# Redesigning a minibinder against a bacterial DUF1611 protein

The starting design was a helical minibinder of 78 residues, modelled against a bacterial DUF1611 domain-containing protein.

Target sequence: MTPRLRVVDSITELRPGLDAGCLAVSGSHGGISSAQYAWAARPLLAVFNDAGVGKDRAGLAALPFLQGHGIAACTVGHHSARIGEARSTLDEGVISHCNERALALGAAPGQACAALIERLMGGAG

Starting binder: MTVEEFYNKYKILEPFDRVLALLKLVQNGEAKIGSKEDKELALKFIEEGKKYVRENLGAREDGFRVLQKLLEEVEKNQ

In silico complex, binder last:
């Protein structure tokens, strides 16, 4: 089964009950409130902008939160993609951080976000 | 929806995420910053967002750019 792709500038655009199992590529920074909206939608993977990580790793807070709820999550580096623009996350983003579940899906720091998404959608052909 | 309705629907958003979410709803026509009360509330979100960006983001210039986009929407909407 090929997961559906959702490209959403804000993670709040995910639809609980409708987007379950999707690949969610967002323009949101990886903060704790963003994580809660991702959790409500139950994606297979959620991608955020790390927003330069920030004080107390605020831009990465989504990763351990979603890991604890069984959801793969990763960030793209802020220098590679424009915050608030999910198309930039997808087309230009370079993975910067991953939780363990995202690593298990094959995500890795330094990888193009587009390559990860293409692989997960079965696009290796 | 109004800005007040948006706030009530998305209460748990951190201040920067709140600005981004509102900006996108305004840009796609799903929210309107029309009344004086809407403008005042949106300006409050922007000020709270500025504080959040200063204190929490490493990418401060990118964060301020998003805040400025919502401010521009406040200044041009009726």
């Amino acid at each position: 089964m090929t997961p559906r792709l959702r490209v959403v500038d804000s993670i709040t655009e995910l639809r609980p009950g409708l987007d379950a199992g999707c690949l969610a590529v967002s323009g949101s920074h990886g903060g704790i409130s963003s994580a809660q909206y991702a959790w409500a939608a139950r994606p297979l993977l959620a991608v955020f902008n790390d927003a330069g990580v920030g004080k107390d790793r605020a831009g990465l807070a989504a990763l351990p939160f979603l890991q604890g709820h069984g959801i793969a999550a990763c960030t793209v580096g802020h220098h590679s993609a424009r915050i608030g623009e999910a198309r930039s996350t997808l087309d230009e983003g370079v993975i910067s951080h991953c939780n363990e579940r995202a690593l298990a899906l094959g995500a890795a720091p330094g990888q193009a976000c587009a390559a990860l998404i293409e692989r997960l959608m079965g696009g290796a052909g | 929806m109004t800005v007040e309705e948006f706030y009530n629907k998305y209460k748990i958003l951190e201040p920067f995420d709140r600005v981004l979410a509102l900006l996108k709803l305004v840009q796609n026509g799903e929210a309107k910053i029309g009344s004086k009360e809407d403008k005042e509330l949106a300006l409050k979100f922007i000020e709270e967002g500025k504080k959040y960006v200063r204190e929490n983001l490493g990418a401060r210039e990118d964060g301020f750019r998003v805040l400025q986009k919502l401010l521009e929407e406040v200044e041009k909407n009726q």

The binder's first loop laid Y10, I12 and L13 around target Y37, while binder E14 and D17 hydrogen-bonded around target S33. Binder F16 and L20 rested on target I83 and G84, and binder Y52 and L57 met target H29. The backbone of binder G58 and A59 bonded to that of target A51. Binder K24 and K69 formed salt bridges with target D9 and E85, respectively.

All structures and binding outcomes here were computed, and none was measured. Each step made swaps in the best binder so far, called the template, and was compared with it.

## Step 1: A59K/D62V/V66Y/K69Y

For A59K/D62V/V66Y/K69Y, the predicted outcome was a large loss of affinity. Binder A59 had nestled against target A51 and H78, binder D62 had touched target I83, and K69 had supplied a salt bridge. The variant could not be placed reliably, so its contacts and the responsible swap remained unknown. The template was retained.

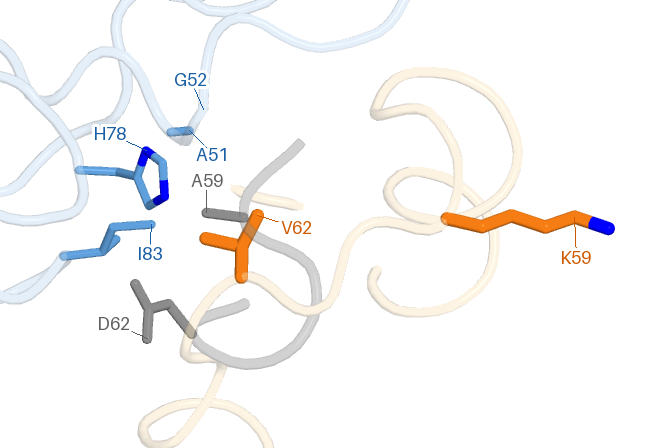
A59K and D62V laid onto the earlier pose near target A51, G52, H78 and I83, with old side chains gray, new ones orange and target residues blue. Throughout, dashed lines are the polar contacts of just the one model drawn; the text goes by what most predictions agree on, which may be fewer bonds.

## Step 2: L13M

The sequence containing L13M bound more loosely in the model and was set aside. Methionine touched target T12 and Y37 just as leucine had, so the contacts offered little explanation. Its more flexible chain may have fitted less snugly than branched leucine.

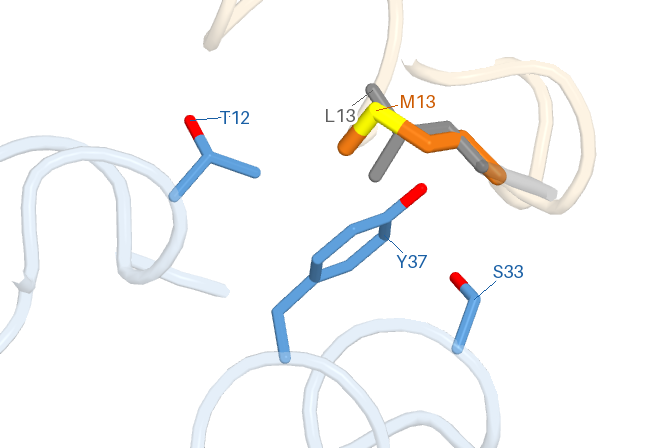
L13M beside target T12, S33 and Y37.

## Step 3: L20E

According to the model, L20E likely had little effect on binding. Glutamate kept leucine's contact with target G84 and added a hydrogen bond to target S28, while binder R65 paired with target E85. The cost of removing water from charged groups may have offset these bonds. Leucine stayed.

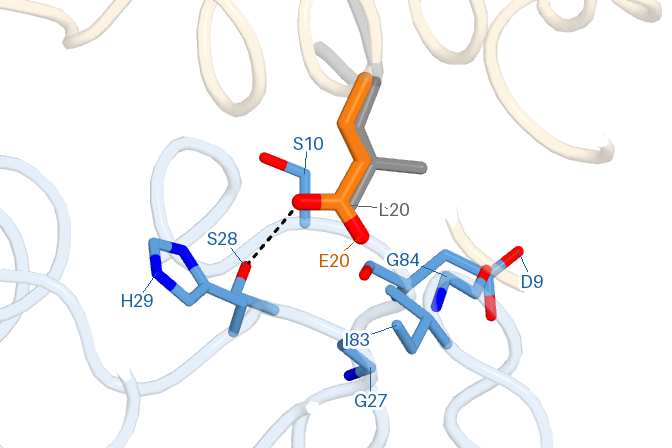
L20E near target S10, S28 and G84.

## Step 4: L57F

Carrying L57F, the binder was expected to attach more firmly. Leucine had rested on target H29 and A51, and phenylalanine kept both while also reaching target I83. The larger ring probably covered this hydrophobic patch more fully, although binder E14 and N56 lost hydrogen bonds to the target backbone. This variant became the template.

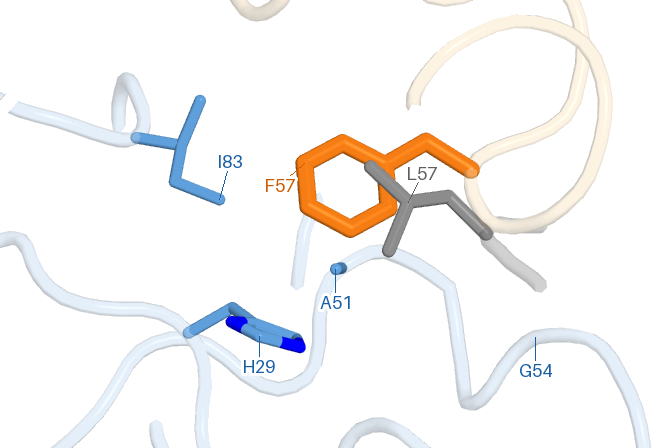
L57F among target H29, A51, G54 and I83.

## Step 5: I12V

Compared with the template, I12V was predicted to roughly preserve affinity. The shorter valine lost touch with target Q36 but still lay against target Y37, suggesting that the Q36 contact contributed little. The swap was not kept.

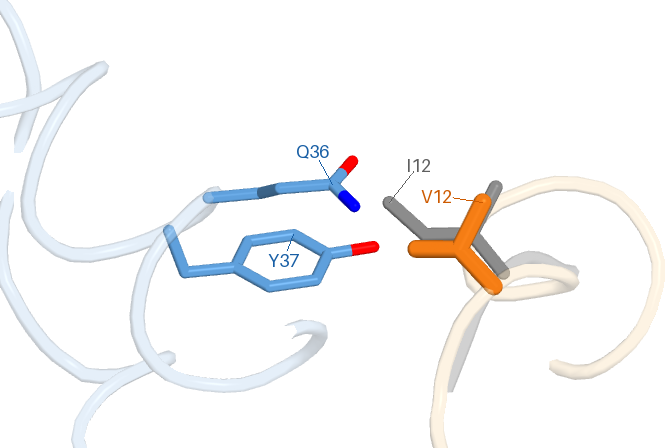
I12V beside target Q36 and Y37.

## Step 6: L20M

For L20M, the prediction was a loss of affinity. In this template, leucine lay between target S10 and G84, whereas methionine touched S10 and S28 and left G84. Since the tolerated glutamate had kept G84, that contact may have mattered. The template stood.

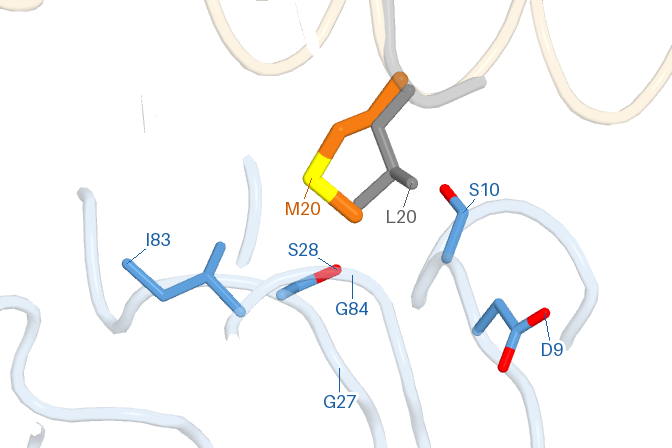
L20M near target S10, S28 and G84.

## Step 7: D17V/L20S/Y52F/R60Y

The sequence containing D17V/L20S/Y52F/R60Y was modelled as binding much more loosely and was discarded. Valine could not make aspartate's hydrogen bond to target S33, and the small serine only grazed target S10. Binder F52 still met target H29, but Y60 lost the arginine's bonds to target H78. Any of these losses could have contributed.

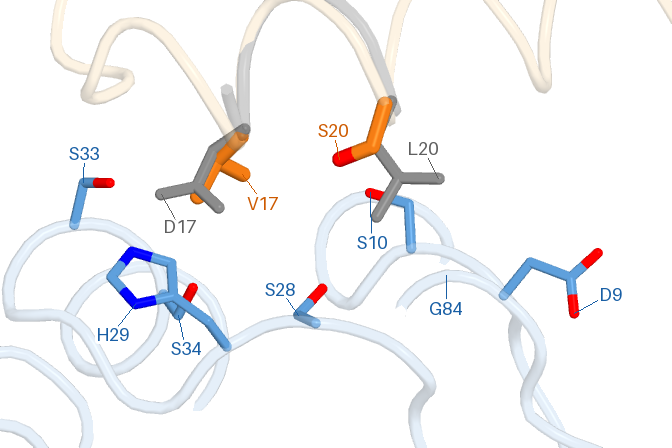
D17V and L20S near target S10, H29, S33, S34 and G84.

## Step 8: I12W

The model suggested that I12W left binding about the same. Tryptophan only brushed target Q36 and Y37, where isoleucine had sat closely. With both smaller and larger side chains tolerated, binder position 12 appeared peripheral. Isoleucine was retained.

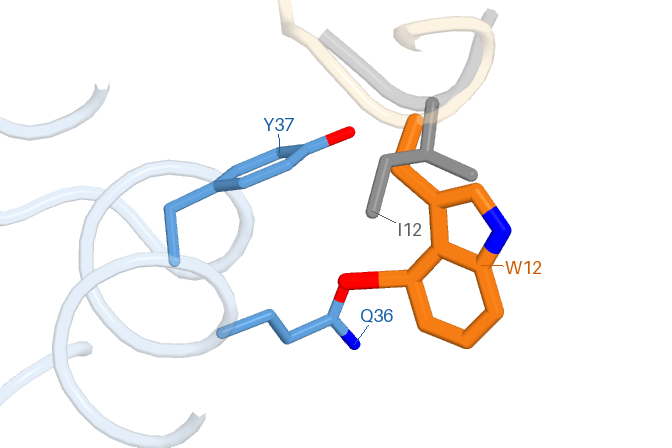
I12W beside target Q36 and Y37.

## Step 9: E14N/F16M/E40R/N77L

With E14N/F16M/E40R/N77L, the binder was expected to attach far less firmly. Binder N14 still hydrogen-bonded to target S33 and added a bond to H29, but M16 lost the phenylalanine's contact with target I83, as did binder F57. Binder positions 40 and 77 had no lasting target contact before or after. Uncovering I83 was a plausible cause, though no swap was isolated, and none was kept.

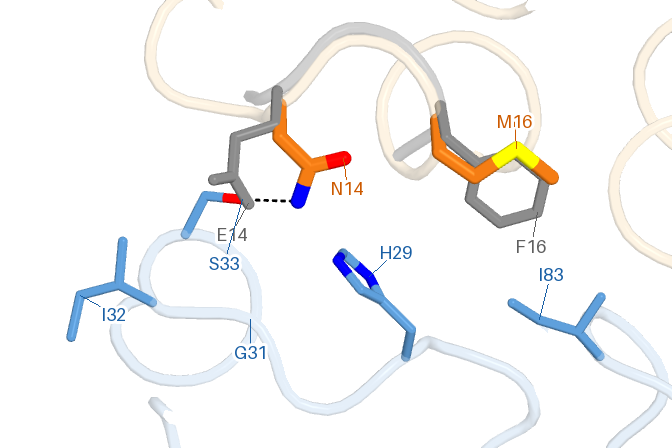
E14N and F16M near target H29, S33 and I83.

## Step 10: Q27E

Q27E was predicted to enhance affinity greatly over the template, and the variant replaced it. Neither glutamine nor glutamate made a persistent target contact. Elsewhere, binder E14 regained its bonds to the backbone of target I32 and S33, and binder N56 its backbone bond with target K55, while a few other contacts disappeared. The added charge may have acted indirectly, but the contacts did not explain how.

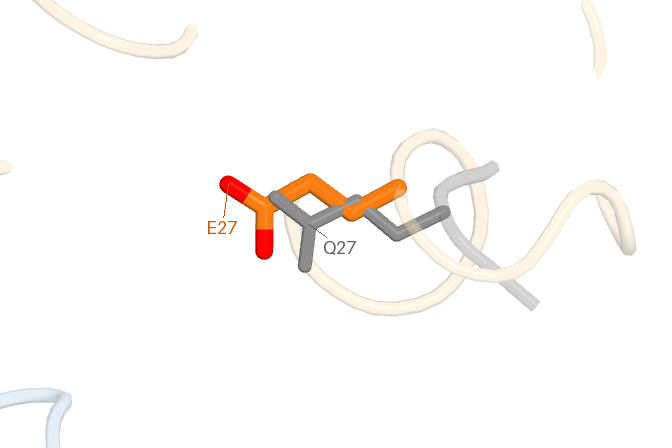
Q27E, with no target residue close enough to be drawn.

## Step 11: D17E/N28K/K51E/R60P

For D17E/N28K/K51E/R60P, the computed outcome was a gain of affinity. Binder D17 had hydrogen-bonded to target S33 and S34, whereas the longer glutamate bonded to target S28 and H29. Binder K28 formed a salt bridge with target E13, which asparagine had scarcely reached. Binder positions 51 and 60 had no stable target contact in either form. The gain belonged to the set as a whole, and all four swaps entered the template.

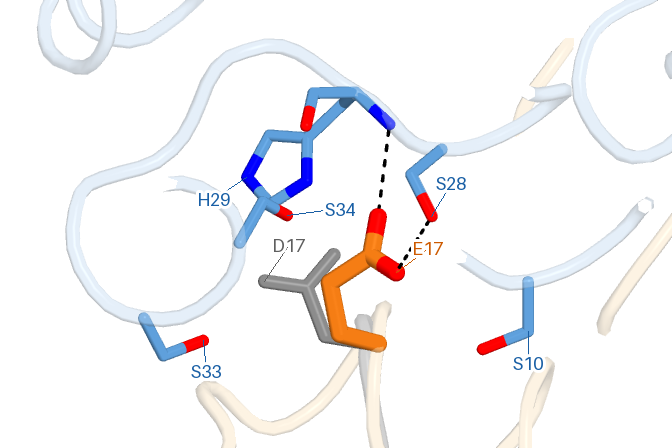
D17E among target S28, H29, S33 and S34.

## Step 12: E14G/A21K/Y52Q/D62Q

The sequence containing E14G/A21K/Y52Q/D62Q was predicted to bind much more loosely. Glycine removed the side chain that had bonded around target I32 and S33, leaving only its own backbone bond to S33. Binder Q52 lost tyrosine's hydrogen bond and close contact with target H29. New bonds from binder K21 to target T12, and from binder Q62 to the target backbone near I83, apparently did not compensate. The template was unchanged.

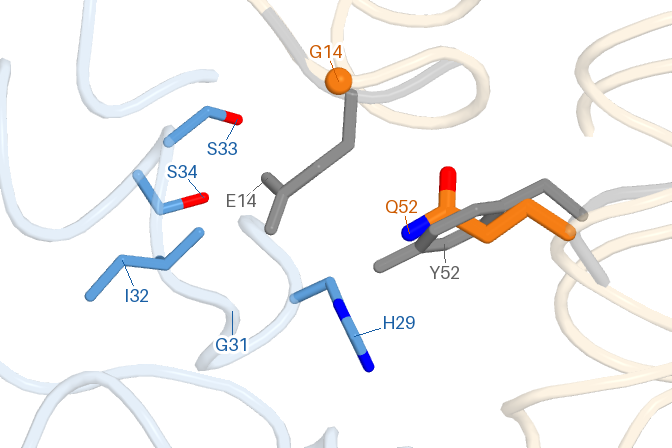
E14G and Y52Q near target H29, I32 and S33.

## Step 13: F16Y/F57Y/G58I/A59I

By the model's account, F16Y/F57Y/G58I/A59I likely diminished binding sharply. Binder Y16 kept target I83 but lost H29, while Y57 retained the phenylalanine's partners. Binder I58 added contacts with target G52 and H78, but I59 lost alanine's backbone bond to target A51. The branched side chains may have strained the loop, or the added hydroxyls may have suited the hydrophobic patch poorly. The set was dropped.

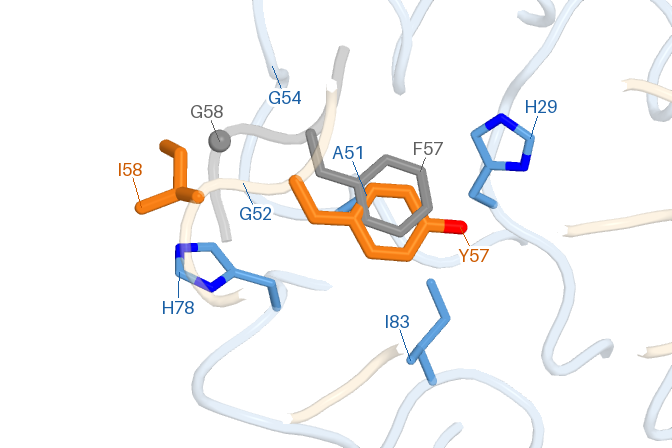
F57Y and G58I near target H29, A51, G52, H78 and I83.

## Step 14: L13I/E14D/N56H/F57N

Carrying L13I/E14D/N56H/F57N, the binder was expected to hold far less firmly. Binder I13 lost target T12, and the shorter D14 gave up glutamate's bonds to the target backbone while gaining one to target H29. Binder H56 kept asparagine's contacts, but the small, polar N57 largely vacated the patch phenylalanine had covered. That loss was consistent with step 4, though it could not be separated from the others. The template stayed.

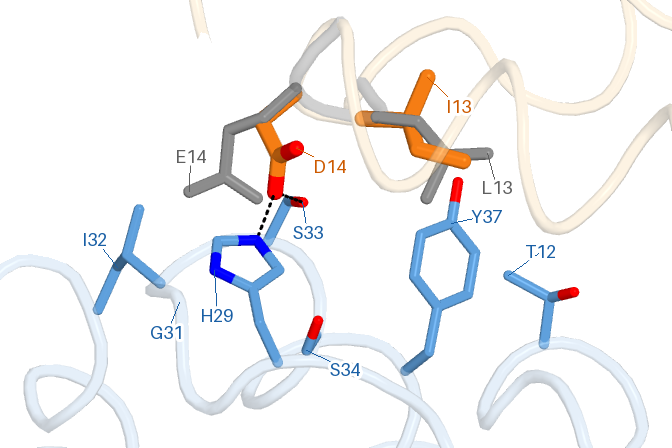
E14D and L13I near target T12, H29, I32, S33 and Y37.

## Step 15: E17D

Relative to the template, E17D was predicted to leave affinity nearly unchanged. Aspartate exchanged glutamate's bonds with target S28 and H29 for the earlier ones with S33 and S34. Either acid therefore seemed adequate, and the gain in step 11 probably came from the other swaps. Glutamate was kept.

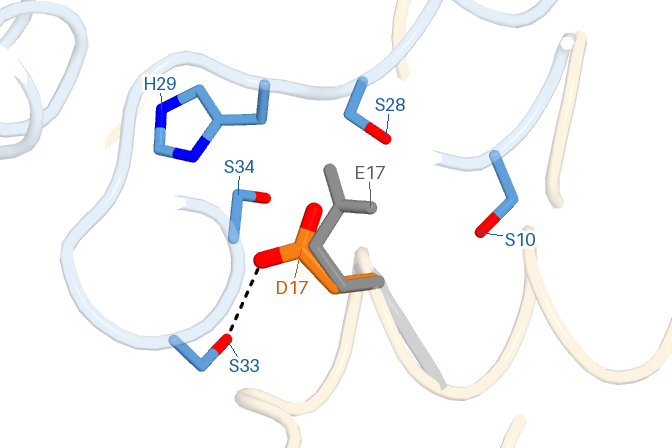
E17D among target S28, H29, S33 and S34.

## Step 16: V66W

For V66W, the predicted result was a steep loss of affinity. Valine had rested on target I83, whereas tryptophan bonded to its backbone and lay against target G84. The salt bridge from binder K69 to target E85 vanished, along with more distant contacts from binder Y10 and N56. The bulky ring may have nudged the whole binder out of place, and valine remained.

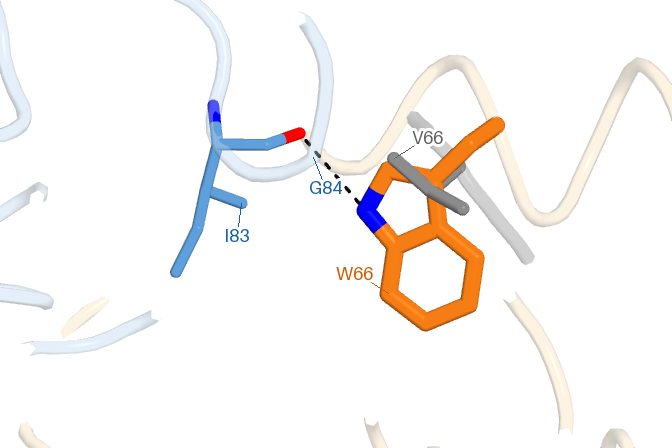
V66W near target I83 and G84, with the old binder laid onto the new pose.

## Step 17: L13M

In this template, the sequence containing L13M was computed to bind much more loosely. Methionine kept target Y37 but lost T12, and neighbouring binder Y10 and I12 also lost contacts. Together with step 2, this suggested that leucine's shape helped seat the loop. The swap was not adopted.

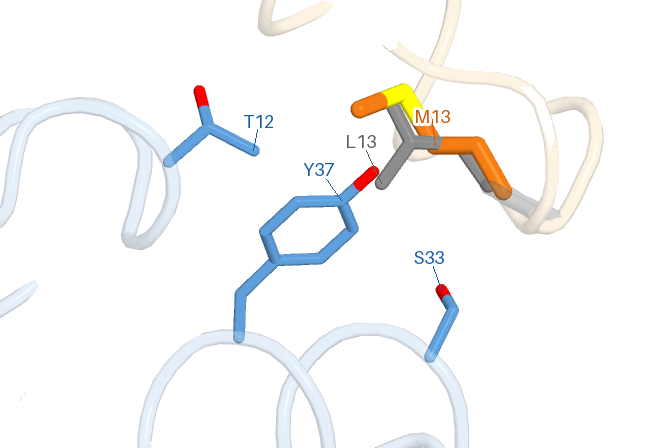
L13M beside target T12, S33 and Y37.

## The final design

The best design was the template from step 11, carrying D17E/Q27E/N28K/K51E/L57F/R60P. It was predicted to bind far more tightly than the start, with a confidently modelled interface.

Final binder: MTVEEFYNKYKILEPFERVLALLKLVEKGEAKIGSKEDKELALKFIEEGKEYVRENFGAPEDGFRVLQKLLEEVEKNQ

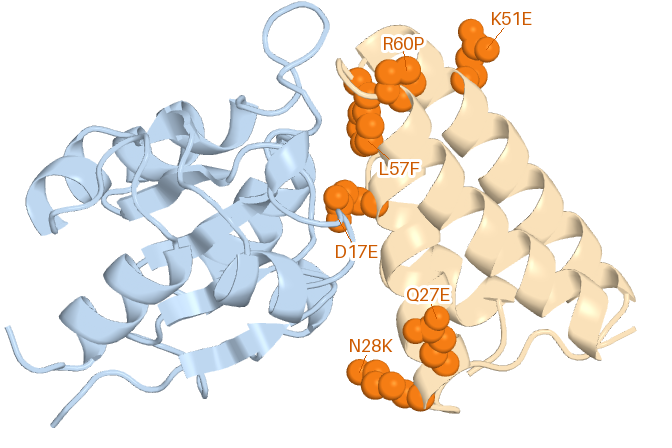
The final complex, with the target pale blue, the binder pale orange and side chains that differ from the start as orange spheres.

## What the target wants from a binder

The predictions favored a hydrophobic cover over target H29, A51 and I83. Phenylalanine at binder position 57 had the clearest support, accompanied by F16, Y52 and a compact V66. Against target T12 and Y37, they favored leucine at binder position 13, while position 12 tolerated different sizes. Binder position 20 accepted leucine or glutamate, both of which reached target G84.

For the polar surface from target S28 to S34, the favored binder had glutamate at 14 and either acid at 17. Binder lysines at 24, 28 and 69 complemented target D9, E13 and E85, and the small G58 and A59 bonded to the backbone of target A51. Support for E14, F16, Y52, the lysines and these small residues came only from contacts or grouped swaps. Binder E27 was strongly favored despite lacking a direct contact.

The predictions argued against methionine at binder positions 13 and 20 and tryptophan at 66, and more tentatively against shortening E14 or enlarging G58 and A59.